Mutating a nanobody against translation initiation factor 2 subunit beta

The target is translation initiation factor 2 subunit beta from the DPANN group, possibly a single domain of it.

Target sequence: MDEYEKFLKRAQDKLPKDRLNKDRFVMPKLSSFIEGNKTVIKNIDDIAKTIRRDANHLIKFMAAELASQGVRSGMIITFIGKFPNSLANKKLEKYVVMFVLCPTCKKPDTTIIKIGRISFIKCEACGAKNPIV

Starting nanobody, numbered sequentially rather than by an antibody scheme: QVQLAETGGGLVQPGGARTLSCAASESIFKNSILGWYRQAPGKPRELVAEIFTDGFIRYGDSLKGRFTISRDNAANTVNLQMNNLAPEDTALYYCNAFKYEGGGFETYWGQGTQVTVSS

Predicted structure:
């Protein structure tokens, strides 16, 4: 097999295998409502469990993105300010892309590991370890 | 159906520039985090650039300052301007989209466009 044919086979082996060039994973949206001058989220722990992440890490991210502070009471997290559910869920989307999806294969089957002082996304689908900025 | 289509690849001299374009369906373009990834032969795929729905942009670690991602809302395209290209930029470049729809997150990939930087 010449070099050109070897290159083609290697490139073809790296293509996504689904016929729609699409991957999907099921998870619920953030469930939130506005109460006075506050936004209440009731299912943050369910979301964190689904993406296998520390809820406090997600809460800190949400607080920064919303320029607000989150106060936790049991399973409820309250942010100061009136944030539509759609906005909160756009921030969840951002979190998932930045911290949950494998940068190599974009699959969500990942965990966070620490090696020394550096955190990595470890992908259980493809085995890659990618540093988190 | 193909949801993302890359164009603009080809052979480029070192130090050269090139713009890649990714056409997206209207539904994907308007509501997705859009980005570019690349894969050199024998290497894992890596992030080049992503543009988020709020306008936030991130770049791959080794690509800051040479590559610029942008949206063209009139054309429903996400574009990657690549400057000062080097042989290490030789790769298959993929368009990517990510959005929430119908009870889950969906990730879309284009088929890729080859950029080859010859010495």

All structures and binding outcomes here come from computation, and none has been measured.

Round 1 applies R58→Q and T107→G to the starting nanobody, our first reference. As for this pair, the binder ends up binding far worse in the prediction. R58 in CDR2 and T107 in CDR3 hydrogen-bond to the backbone of target V97 and D23, respectively. The mutant cannot be placed reliably, so we can only suspect that glutamine is too short or glycine too flexible.

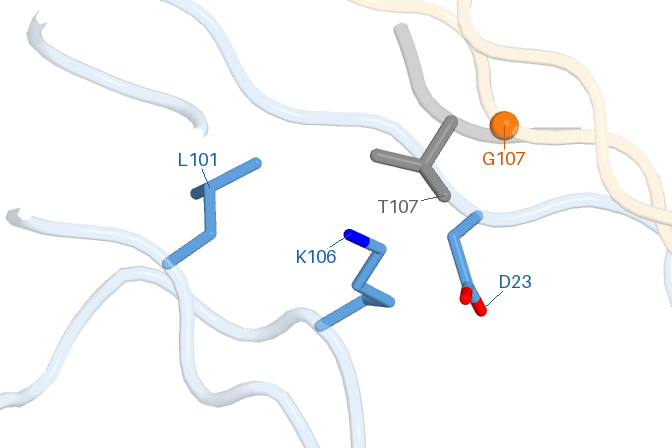
T107→G near target D23, L101 and K106, with the old side chain gray, the new one orange and target residues blue. Here and below, any dashes link polar atoms that lie close in one sampled model; the text counts only contacts that most of the models share.

Round 2 makes F52→Q and F56→M in CDR2. Predicted affinity afterward stands far below that of the reference. Both rings lie against target K94 and M98, and F52 also reaches V97. No dependable pose emerges, plausibly because flexible side chains cover this greasy helical surface poorly.

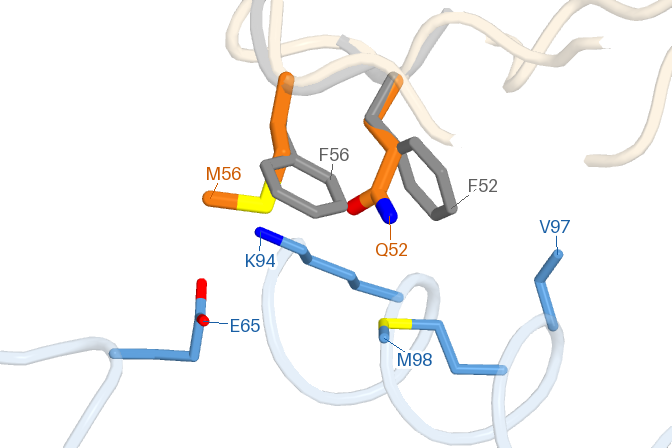
F52→Q and F56→M laid onto the earlier pose, with target E65, K94, V97 and M98.

Round 3 tests mutant Y100→F, F105→P in CDR3; modelled target binding is greatly enhanced, and this becomes the reference. The pose shifts. Position 100 gives up hydrogen bonds to target M27 and E93 and nestles among F25, M27, E93 and V97. P105 keeps only F25 of the broad patch F105 touched, while binder Y37 gains contacts with target P103 and T104. Perhaps the smaller proline lets F100 settle into a hydrophobic site, but the mutations cannot be credited separately.

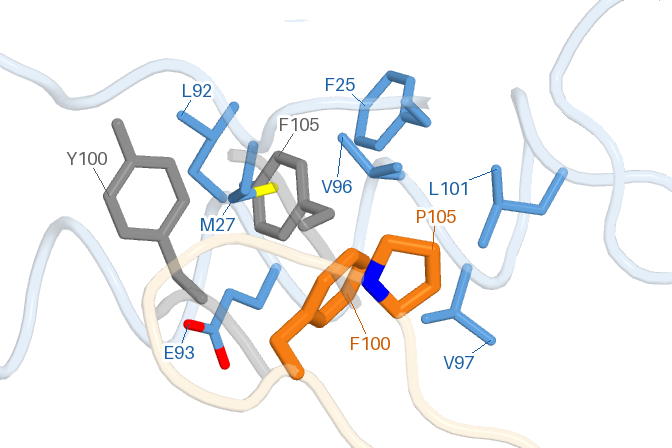
Y100→F and F105→P among target F25, M27, L92, E93, V96, V97 and L101.

Round 4 brings I33→F in CDR1 and G104→D in CDR3. The takeaway is that predicted binding improves, and both are carried forward. Position 33 rests on target V97 before and after. G104 grazed target F25, and D104 grazes R24 and V26. A broader ring or an acid near arginine could help, though the contacts change too little to say.

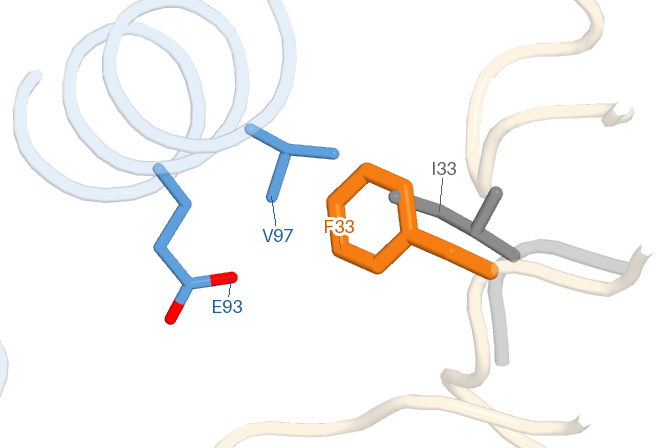
I33→F beside target E93 and V97.

In round 5, with F56→L and F100→E, the binder ends up binding much worse by prediction. The mutant has no trustworthy pose. Glutamate would put a charge in the largely hydrophobic site of F100, beside the acidic target E93, a likely penalty on top of losing the F56 ring.

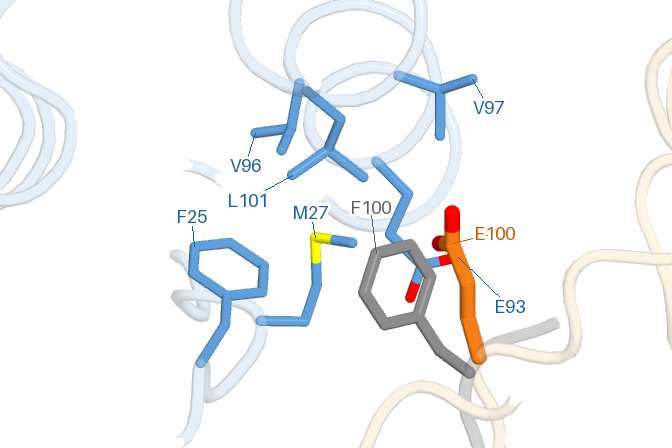
F100→E among target F25, M27, E93, V96, V97 and L101.

Round 6 introduces N31→T in CDR1 and E106→L in CDR3. Computed affinity stands above that of the reference, which this design replaces. N31 only brushed target K90, and T31, E106 and L106 have no lasting contact, so these positions do not explain the gain. In the new reference, binder D104 forms a salt bridge with target R24.

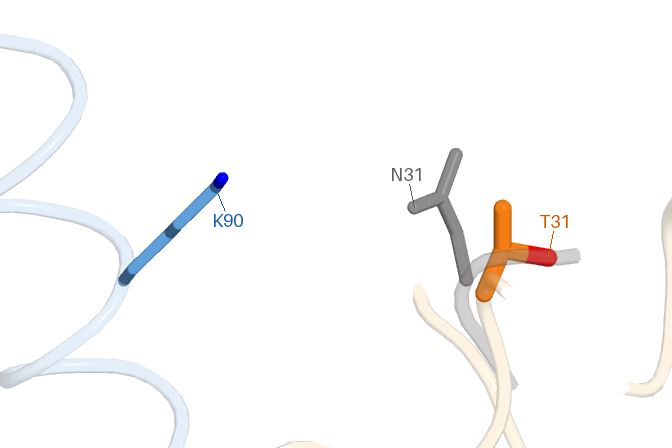
N31→T near target K90.

Round 7 gives mutant F52→W, G103→P; predicted target binding is sharply diminished. Tryptophan still meets target K94, V97 and M98, and proline keeps the backbone hydrogen bond to target M27. Elsewhere, binder Y37 loses its hydrogen bond to target K106, and binder D54 no longer leans on K94. The bulkier ring or stiffer loop may disturb the surrounding fit.

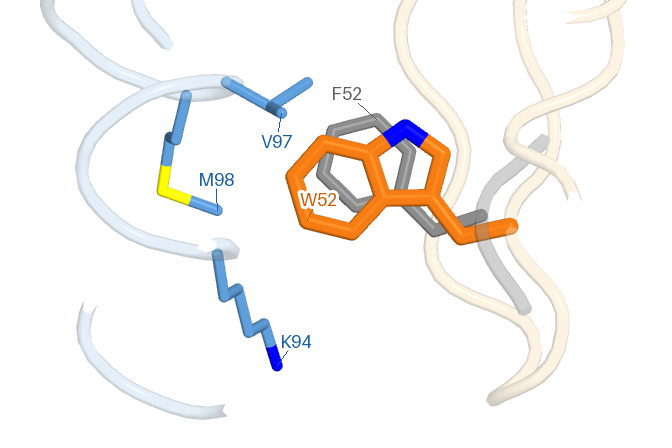
F52→W with target K94, V97 and M98, the old binder laid onto the new pose.

For round 8, D54→H and P105→Y, the takeaway is that modelled binding deteriorates badly. D54 in CDR2 had a salt bridge to target K94, whereas histidine touches K90 instead. P105 only skimmed target F25, while tyrosine reaches D23, L101, K106 and P108. The pose shifts, and binder Y37 leaves target P103 and T104. New contacts, it seems, need not repay the ones they displace.

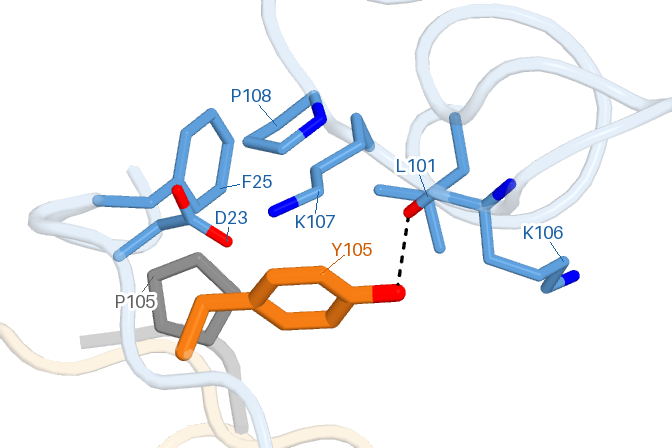
P105→Y with target D23, F25, L101, K106, K107 and P108, the old binder laid onto the new pose.

As for round 9, F56→L with F100→L, the binder is expected to bind far worse. L56 retains target M98 but loses K94, and L100 keeps only E93. The backbone bond from binder G103 to target M27 also goes. Leucine is hydrophobic too, which suggests that size and shape matter at one or both sites.

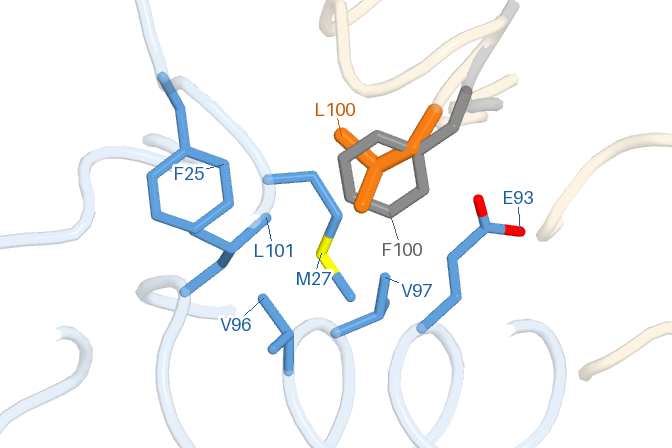
F100→L with target F25, M27, E93, V96, V97 and L101, the old binder laid onto the new pose.

Round 10 makes F98→L and E101→S in CDR3. Predicted affinity falls far below that of the reference. F98 spans target V97, L101 and K106, and leucine misses K106. Binder position 101 has no stable contact either way. Binder F100 also loses target F25 and G103 its bond to M27, so the F98 ring may help support the loop.

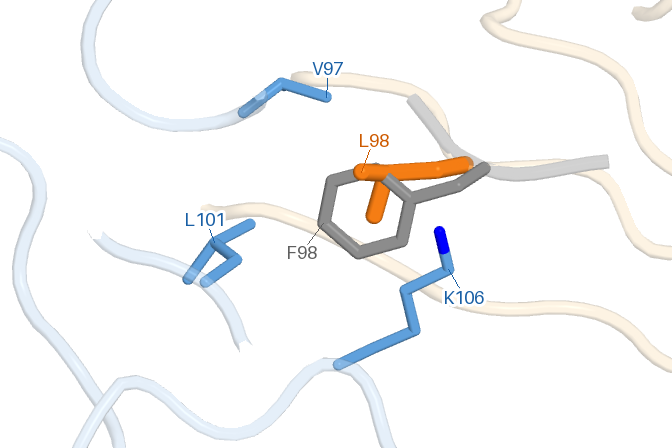
F98→L against target V97, L101 and K106.

Round 11 tests mutant Y59→H, F98→Y; computed target binding is diminished. Y59 in CDR2 had no regular partner, and histidine just brushes target P131. Y98 keeps target L101 and K106 but loses V97, and the bond from binder Y37 to K106 disappears. The added hydroxyl may sit awkwardly here.

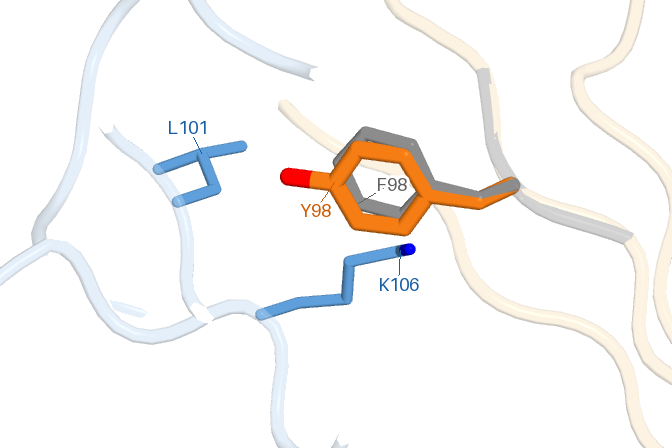
F98→Y with target L101 and K106, the old binder laid onto the new pose.

Round 12 pairs R58→I with D104→Q, and the takeaway is a steep decline in predicted binding. R58 bonded to the backbone of target V97 and lay against P103, while isoleucine holds nothing. Q104 trades the salt bridge to target R24 for glancing contacts. Arginine's reach and hydrogen bonding may outweigh its nearness to the positive target K106.

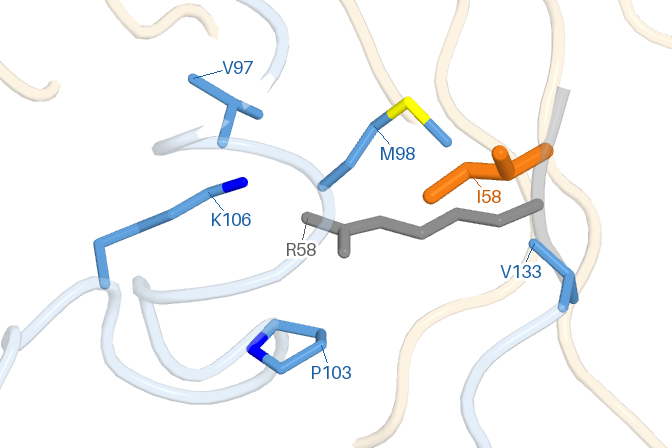
R58→I near target V97, M98, P103, K106 and V133.

With D54→Q and D104→E in round 13, the binder ends up binding far worse in the model. E104 preserves the salt bridge to target R24, but Q54 loses the one to K94, and binder F52 slips off that lysine too. This points toward D54 being useful despite the like charge of nearby target E65.

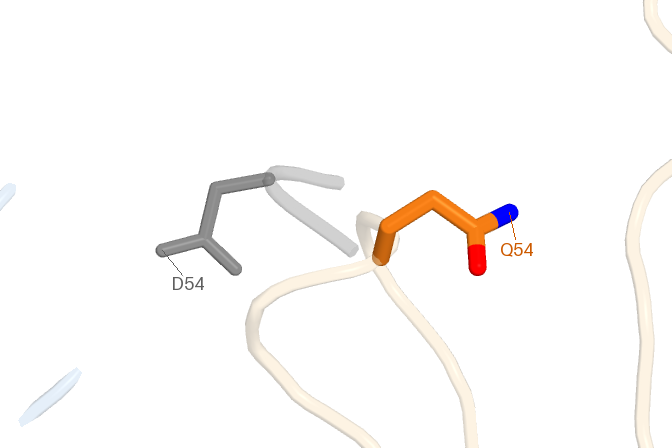
D54→Q, the old binder laid onto the new pose, with no target residue close enough to draw.

Round 14 makes F56→G and D104→R. Expected affinity stands below that of the reference. Glycine abandons target K94 and M98, and arginine cannot pair with target R24, merely skimming F25 and V26. These drastic changes cost less than rounds 12 and 13, hinting that those losses owed much to positions 58 and 54.

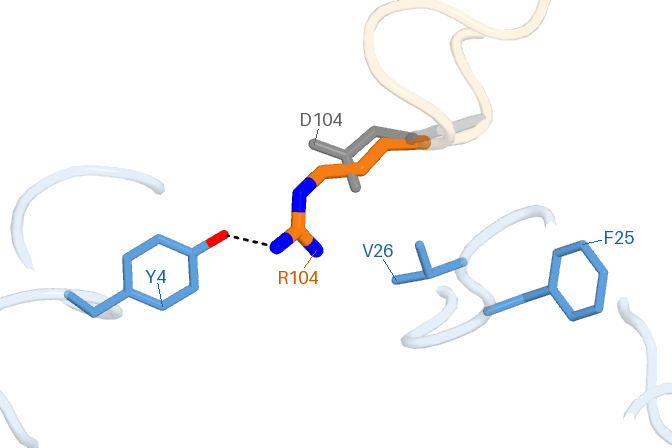
D104→R with target Y4, F25 and V26, the old binder laid onto the new pose.

Round 15 gives mutant E50→L, Y59→E; predicted target binding is greatly diminished. E50 in CDR2 formed a salt bridge with target K106, whereas leucine only grazes P103. E59 lightly touches target P131. Depriving the lysine of its counter-charge is the likelier cause.

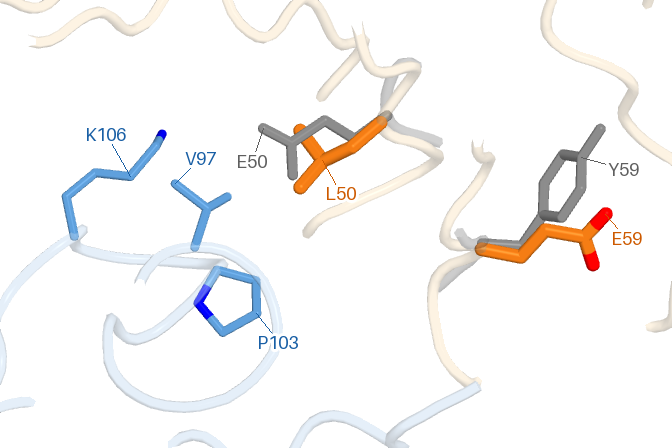
E50→L and Y59→E near target V97, P103 and K106.

For round 16, E50→D and R58→F, the takeaway is that computed binding deteriorates severely. The model finds no convincing placement. Aspartate keeps the charge but may fall short of target K106, and a phenylalanine ring cannot donate arginine's hydrogen bond to target V97.

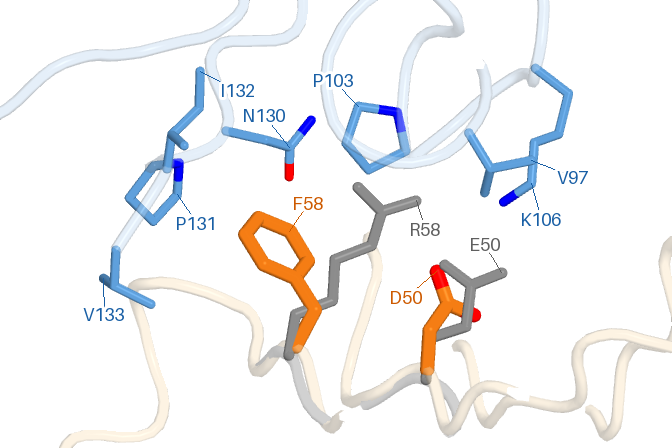
R58→F and E50→D laid onto the earlier pose, with target V97, P103, K106, N130, P131, I132 and V133.

As for round 17, Y59→T with G103→S, the binder is predicted to bind about as well as before, and the reference stays. Position 59 remains without a steady partner. Serine keeps the backbone bond to target M27 and adds another hydrogen bond to that residue's backbone, with no evident benefit.

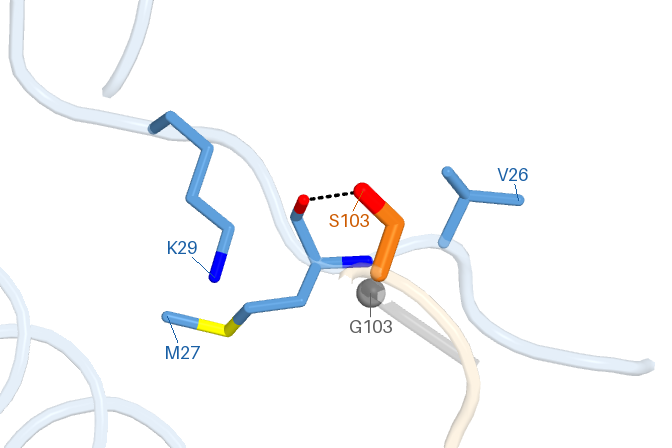
G103→S with target V26, M27 and K29, the old binder laid onto the new pose.

The best design is the round 6 reference, carrying N31→T, I33→F, Y100→F, G104→D, F105→P and E106→L. Its interface is modelled with confidence, and it is predicted to bind far better than the start.

Final sequence: QVQLAETGGGLVQPGGARTLSCAASESIFKTSFLGWYRQAPGKPRELVAEIFTDGFIRYGDSLKGRFTISRDNAANTVNLQMNNLAPEDTALYYCNAFKFEGGDPLTYWGQGTQVTVSS

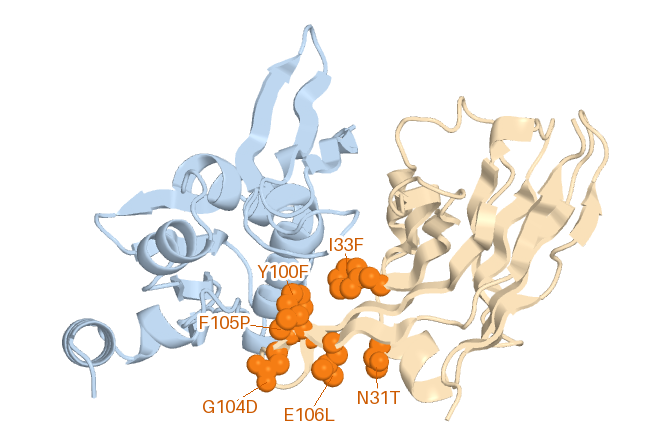
The whole final complex, with the target pale blue, the binder pale orange and side chains that differ from the start as orange spheres.

The predictions favor phenylalanines at binder positions 33, 52, 56, 98 and 100, gathered around target V97 and extending to K94, M98, L101, F25 and M27. Around them they favor polar anchors: binder E50 and Y37 for target K106, D54 for K94, R58 for the V97 backbone and, less certainly, D104 for R24. In CDR3 they favor proline at 105 alongside F100, and glycine or serine at 103, bonded to the backbone of target M27.

Since mutations came in pairs, these single-position preferences are inferences. The predictions argue against shrinking, enlarging or adding polarity to the rings at 52, 56, 98 and 100, against removing the charges at 50, 54 and 58, and against a bulky residue at 105, even one that brings new contacts.